# Editing a minibinder against a fucose-specific lectin

The target was a fucose-specific lectin from Hypocreales.

Target sequence: MSSQLQDVATVATPLAKQDIVFHVQADFTIAYWSSKKQDENLREQYDTANLKVSGNYIKVNPELPILAAVAYENSGQDVVRVFYVGQDFTLRELRRVGEPGSKWYDGESLNSKEWDIDSKSGLTANIVKTGSMAQLKVFYQKKPNKLSVAYSVLNFVQDWEARDDWSNRANVTN

Starting binder sequence: GLSEKELLEKLQALEAEARAVLKAGDKDMVDEILDLLFQAYEIYDKAVGENPGAKKKFEKVFLAAFATYSEAVRQQ

Predicted structure:
């Protein structure tokens, strides 16, 4: 019963000031709750939405229904990126750029890497922005008991430049 | 500290070194170029912080270094 909801991923969008809570539904599709007001003392109900890409639901791997997400600002727009495990046990990404209601699309660059993730892996992501540079990091396990990191160096020096270059380190632990 | 001219010369040297590493094509080139890129960013950030009017000049060279990094990643 609760195994489909044992993990959630949350972000707060810098510009829209929206809390977004992603979760995997019982049918293994991705859905999310979004705040109307960030201030909880206003007692607003969260909106519910299903994550769709080109009209299609996104099915995560039912054997590893975990999520991670980050949000940041680039060139005056909120960027929300969601990471999940594909049916083939590869690391996959979904992305939304712009205001609430903007369309979701696949993170084609990361998805094309087809990086394997262990069937018992965890998944989390972090971004550290220093000035106009940042590193987006996705932590997972390619092999049991070994920490792996997929990372993308982000460049905010250019207006509207969206280079999606991914590298990985299969083992960053001793 | 370094003058604006000295900073630009250092940034240009880092960009040129990144291009040379890319041309060599060794298996470690992505890590090496990334290290050079962060050094380049430090120069860019310092120079523009000291003189915002120099932004376009330094930005051009920094972005060339970033493009070299992006190319290295795509070749892997």
């Amino acid at each position: 019963m609760s195994s489909q909801l044992q993990d959630v991923a949350t972000v707060a969008t810098p510009l829209a000031k929206q809390d977004i809570v992603f979760h995997v539904q019982a049918d293994f599709t991705i859905a999310y709750w979004s705040s109307k007001k960030q201030d909880e003392n206003l007692r607003e109900q969260y909106d519910t939405a299903n994550l769709k890409v080109s009209g299609n639901y996104i099915k995560v791997n039912p054997e590893l229904p975990i999520l991670a997400a980050v949000a940041y600002e680039n060139s005056g727009q909120d960027v929300v990126r969601v990471f999940y495990v594909g049916q083939d046990f590869t690391l996959r990404e979904l992305r939304r750029v712009g205001e609430p209601g903007s369309k979701w699309y696949d993170g084609e660059s990361l998805n094309s890497k087809e990086w394997d993730i262990d069937s018992k892996s965890g998944l989390t992501a972090n971004i550290v922005k220093t000035g106009s540079m940042a590193q987006l990091k996705v932590f997972y396990q390619k092999k049991p008991n070994k920490l792996s990191v997929a990372y993308s160096v982000l460049n905010f020096v250019q207006d509207w430049e969206a280079r999606d270059d991914w590298s990985n380190r299969a083992n960053v632990t001793n | 500290g370094l003058s604006e001219k000295e900073l630009l010369e250092k940034l240009q040297a880092l960009e040129a070194e990144a291009r040379a590493v890319l041309k060599a094509g060794d298996k470690d080139m992505v890590d090496e170029i990334l290290d050079l890129l962060f050094q380049a960013y430090e120069i860019y950030d310092k120079a523009v912080g000291e003189n915002p009017g120099a932004k376009k000049k330094f930005e051009k060279v920094f972005l060339a270094a970033f493009a070299t990094y992006s190319e290295a990643v795509r070749q892997q």

All structures and outcomes described here were computed predictions, and none was confirmed by experiment.

## D31F/F62M

With D31F/F62M, predicted affinity fell sharply below that of the starting design. Binder D31, on helix 2, had only grazed target Y151, while F62, on helix 3, had rested against target M133 and V157. The variant could not be placed reliably. Losing the aromatic ring at 62 was a plausible cause, but either edit could have been responsible.

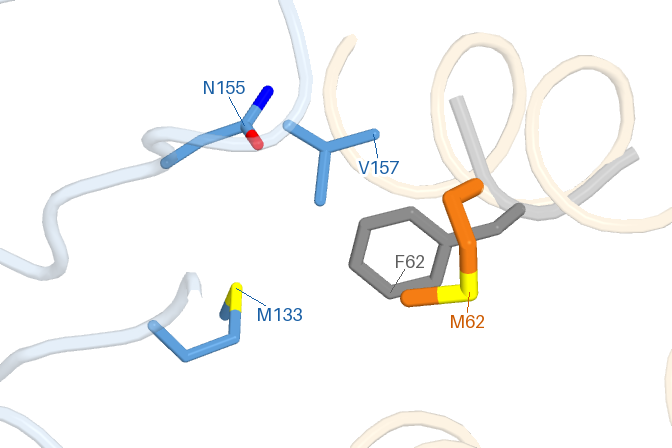
F62M, overlaid on the earlier pose near target M133, N155 and V157, with the old side chain gray, the new one orange and target residues blue. Here and below, any dashes link polar atoms that lie close in one sampled model; only those that persist from model to model count as bonds in the text.

## L63F

L63F came out far behind in the prediction. The binder's leucine, on helix 3, had touched target V157 and Q158, and with phenylalanine no dependable complex emerged. The rigid ring may have been too large for that space.

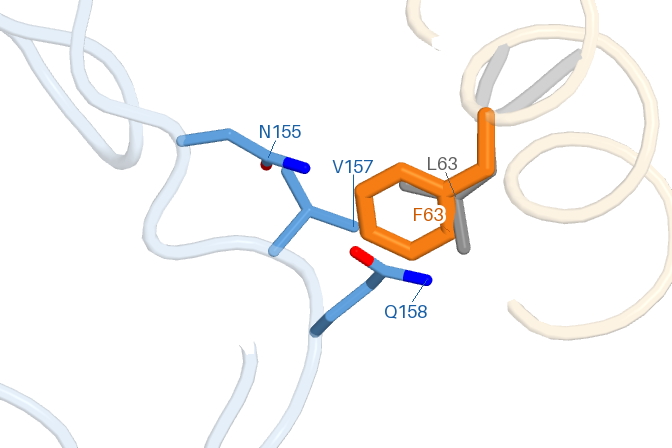
L63F, overlaid on the earlier pose beside target N155, V157 and Q158.

## L63N

With L63N, predicted affinity rose. The asparagine kept the contact with target Q158, let go of V157 and formed a hydrogen bond to N155. Elsewhere, binder L37 lost its contact with target M133, as did binder E59 with target V157. Asparagine is close to leucine in size, so it probably supplied a polar partner without crowding. This design became the current lead.

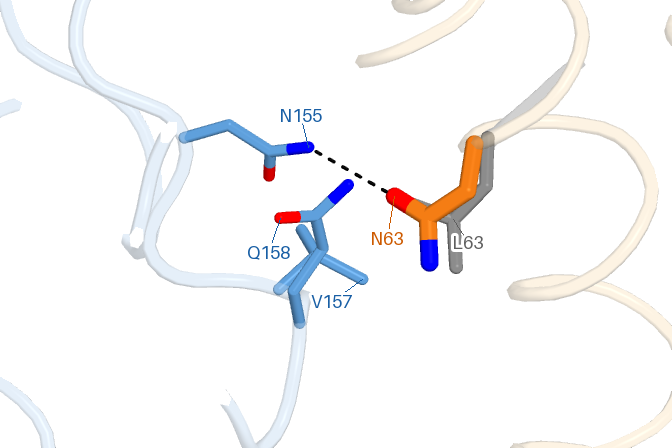
L63N with target N155, V157 and Q158.

## L34D

L34D was predicted to be very harmful. Binder L34, on helix 2, had lain against target V153, and the variant had no trustworthy placement. Burying a carboxylate against a valine strips away its water and offers nothing in return, which may explain the loss.

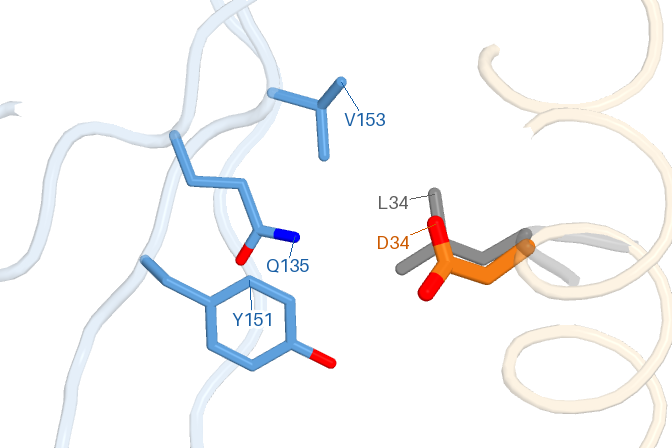
L34D, overlaid on the earlier pose near target Q135, Y151 and V153.

## F66L/V73M

The F66L/V73M variant was expected to be a much weaker binder than the current lead. On helix 3, binder F66 had spanned target M133, V153 and N155, and binder V73 had met target D165. The new pose was uncertain. Leucine probably could not cover what the ring had covered, although the longer side chain at 73 may also have interfered.

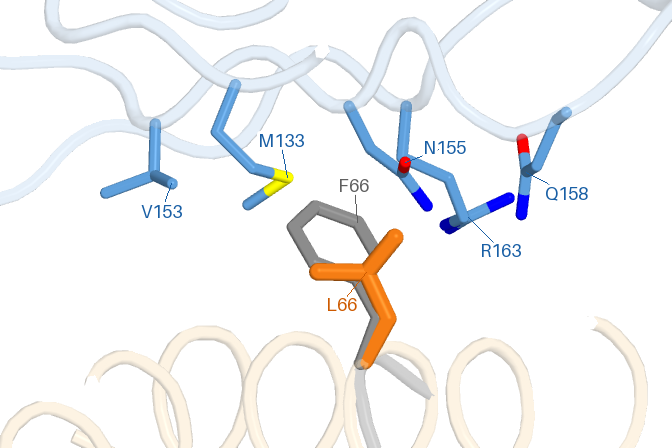
F66L, overlaid on the earlier pose among target M133, V153, N155, Q158 and R163.

## D31N/Y44V

Predicted affinity was far lower with D31N/Y44V. Binder D31 had made only glancing contact with target Y151, whereas Y44, further along helix 2, had reached target V157. Valine may have been too short to do the same, but with paired edits and no reliable pose, the cause stayed open.

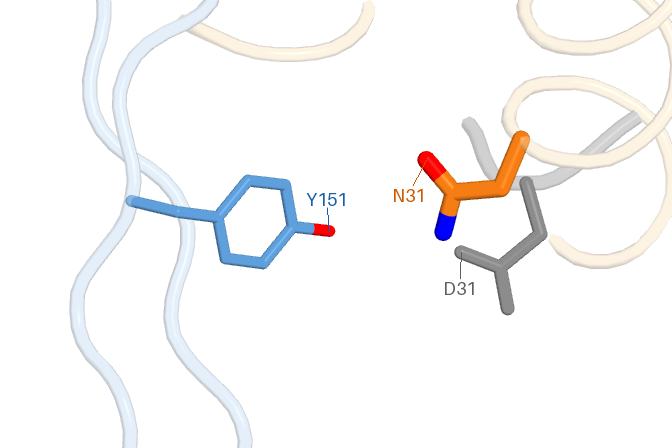
D31N, overlaid on the earlier pose next to target Y151.

## V73Y

V73Y made predicted affinity fall steeply. The compact valine near the end of the binder's helix 3 had sat against target D165, and the variant found no convincing position. There may have been too little room there for a tyrosine ring.

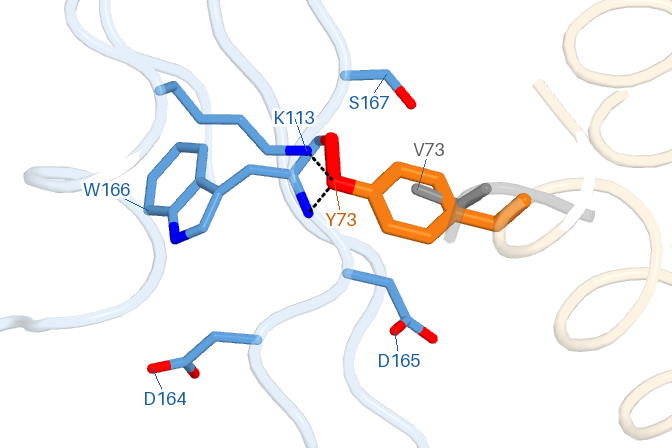
V73Y with target K113, D164, D165, W166 and S167.

## F38H/N63E

In the prediction, F38H/N63E came out far behind the current lead. Binder F38, on helix 2, had lightly brushed target M133, Q135 and V153, and binder N63 had held the hydrogen bond to target N155. The new complex was too uncertain to read. A longer, charged glutamate might have spoiled that bond, though the histidine's share was unknown.

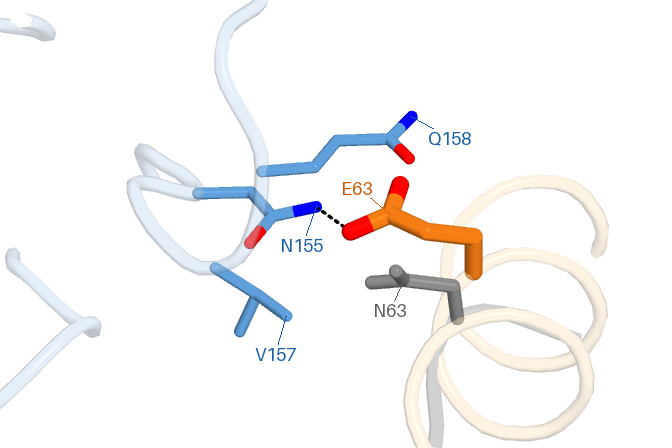
N63E with target N155, V157 and Q158.

## K27E/Y41V

Predicted affinity was far higher with K27E/Y41V. Binder residue 27, in a loop, had no persistent target contact before or after. On helix 2, binder Y41 had touched target G131, S132, M133 and V157 and hydrogen-bonded to the S132 backbone; valine kept only the packing against S132 and M133.

Its neighbors gained, however: binder L37 regained target M133, binder F38 reached target T130, and binder Y44 met target S132. The smaller side chain may have let the helix settle closer, but the charge reversal at 27 could also have contributed. Both edits joined L63N in the current lead.

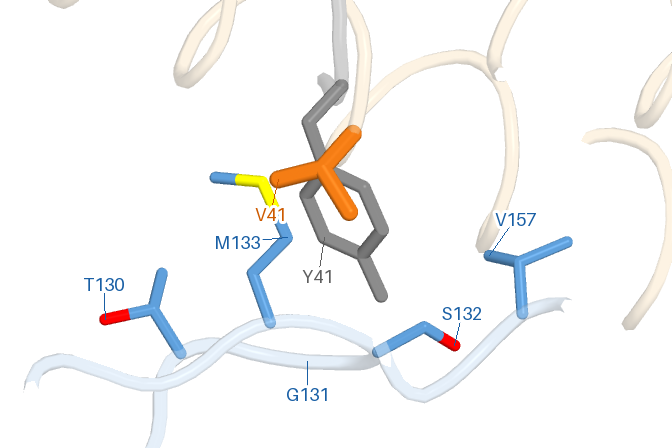
Y41V with target T130, G131, S132, M133 and V157.

## D26G/F38Q

D26G/F38Q was predicted to be harmless, with no clear gain, and was not kept. Binder loop residue 26 had no lasting target contact in either form. Binder F38 had leaned on target T130, M133 and Q135, while glutamine only skimmed the last two. The ring therefore seemed dispensable, at least alongside D26G.

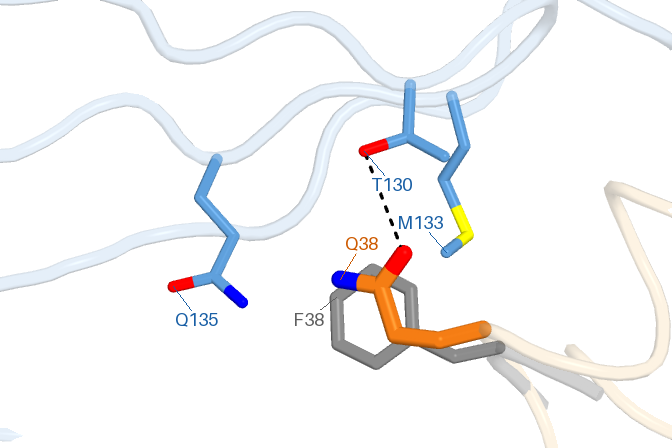
F38Q with target T130, M133 and Q135.

## L37E/Y69P

With L37E/Y69P, the design was expected to be a far weaker binder. Binder L37 had contacted target M133, and Y69, on helix 3, had contacted target V153. No credible pose remained. Either edit offered a possible reason, since glutamate brings charge to a nonpolar contact and proline tends to break a helix.

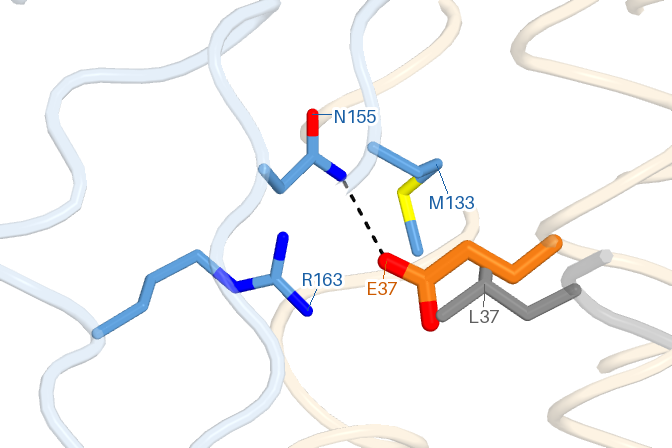
L37E with target M133, N155 and R163.

## L37Y

L37Y was predicted to be strongly harmful. The tyrosine kept target M133 and added V153, while binder F62 gained target S132 and binder R74 gained packing with target R163. But binder F38 lost target T130 and Q135, and binder V41 lost target S132. The bulky ring seemed to make its new contact by displacing its neighbors on helix 2.

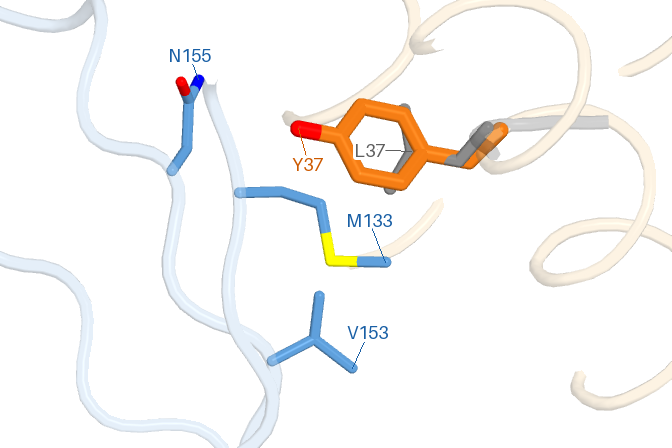
L37Y with target M133, V153 and N155.

## D31E

Predicted affinity fell with D31E. The binder's aspartate had been just within reach of target Y151, and glutamate, with the same charge on a longer chain, made no consistent target contact. So small a change in contacts did not explain the result.

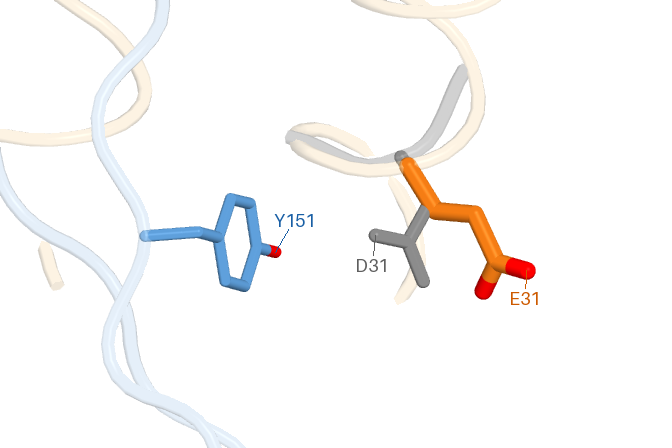
D31E with target Y151.

## F62Q

F62Q left predicted affinity much lower. The glutamine stayed against target V157 and hydrogen-bonded to S132 and N155, but gave up M133. Binder E59 regained target V157, while binder L37 lost target M133 and binder F38 lost target T130 and Q135. The new hydrogen bonds apparently could not replace nonpolar packing around the methionine.

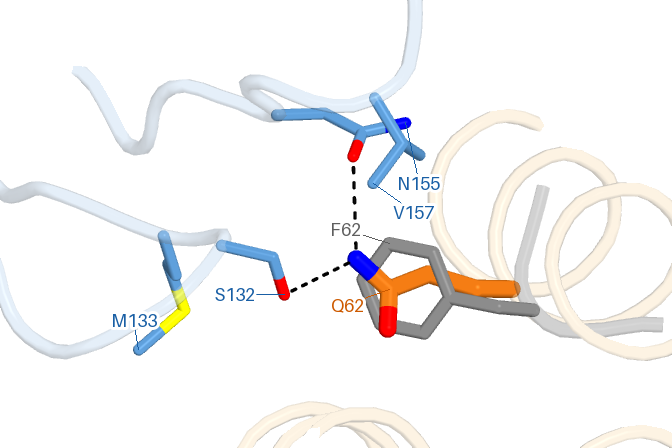
F62Q with target S132, M133, N155 and V157.

## L37M

Predicted affinity was essentially unchanged by L37M, and the current lead kept its leucine. Methionine preserved the contact with target M133, though binder F66 lost touch with target M133 and L154. A flexible nonpolar chain of similar size seemed an adequate substitute.

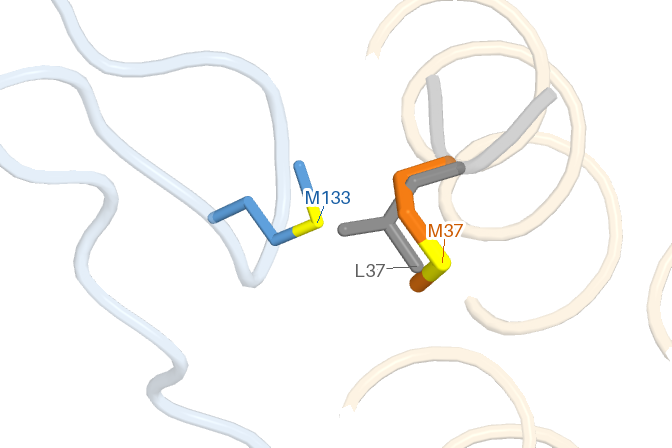
L37M with target M133.

## D45E

D45E came out behind in the prediction. At this position on the binder's helix 2, both acids touched target G131 and hydrogen-bonded to the backbone and side chain of S132. However, binder Y44 lost its contact with target S132. Perhaps the longer glutamate kept its bonds only by nudging that target loop away.

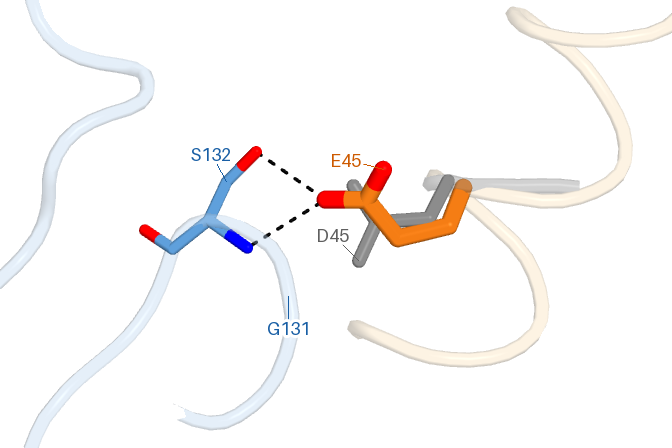
D45E with target G131 and S132.

## L37V/R74P

Predicted affinity fell a long way with L37V/R74P. Valine still touched target M133. Binder R74, at the end of helix 3, had formed a salt bridge with target D165, despite lying near the positive target R163. Proline exchanged these contacts for a backbone hydrogen bond to target K113. Binder Y44 also lost target S132, and binder F66 lost target L154. The missing salt bridge or a distorted helix end were plausible causes, but the valine could not be excluded.

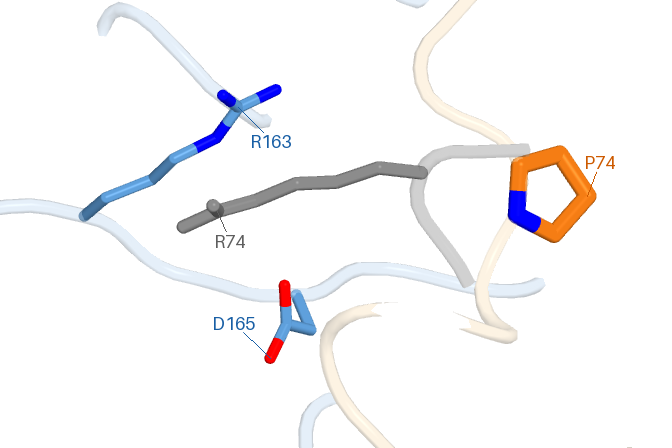
R74P with target R163 and D165.

## F38Y/F62E

F38Y/F62E was predicted to be severely harmful. Binder F38 had covered target T130, M133 and Q135, and binder F62 had bridged target M133 and V157. The variant could not be positioned with confidence. Given the F62Q result, a charge at 62 was the likelier cause, although this trial did not separate the edits.

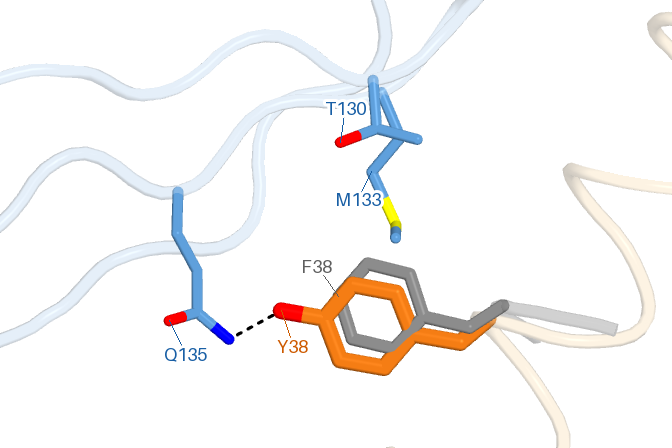
F38Y with target T130, M133 and Q135.

## K27E/Y41V/L63N

The best design overall carried K27E/Y41V/L63N. Its predicted affinity was far higher than that of the start, and its interface was modelled with confidence.

Final binder sequence: GLSEKELLEKLQALEAEARAVLKAGDEDMVDEILDLLFQAVEIYDKAVGENPGAKKKFEKVFNAAFATYSEAVRQQ

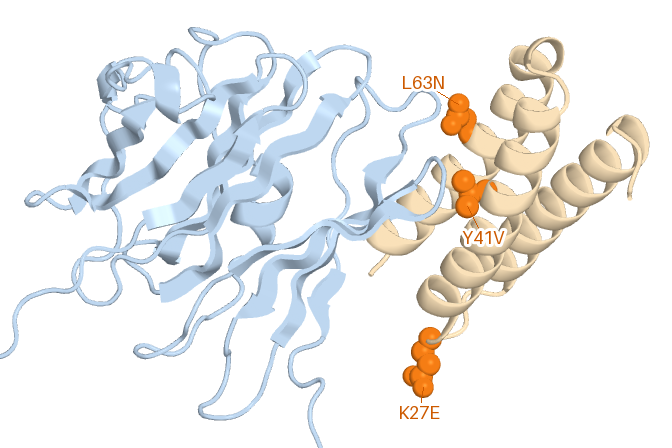
The final complex, with the target pale blue, the binder pale orange and the side chains changed by K27E/Y41V/L63N as orange spheres.

The predictions favored a binder that covered target M133, V153 and V157 with nonpolar and aromatic side chains: leucine at 34, leucine or methionine at 37, and phenylalanine at 62. Binder Y44, F66 and Y69 completed that surface, though they were changed only in paired edits. Position 38 appeared more forgiving.

Around this patch, they favored short polar side chains, with binder N63 bonding to target N155 and binder D45 to target S132. Binder S70, a compact V73 and a positive R74 gathered around target D165. Valine at binder position 41 was favored together with glutamate at 27.

On the binder, the predictions argued against large rings at 37, 63 and 73, aspartate at 34, polar replacements for F62, and lengthening D31 or D45. Less certainly, they also argued against proline in helix 3.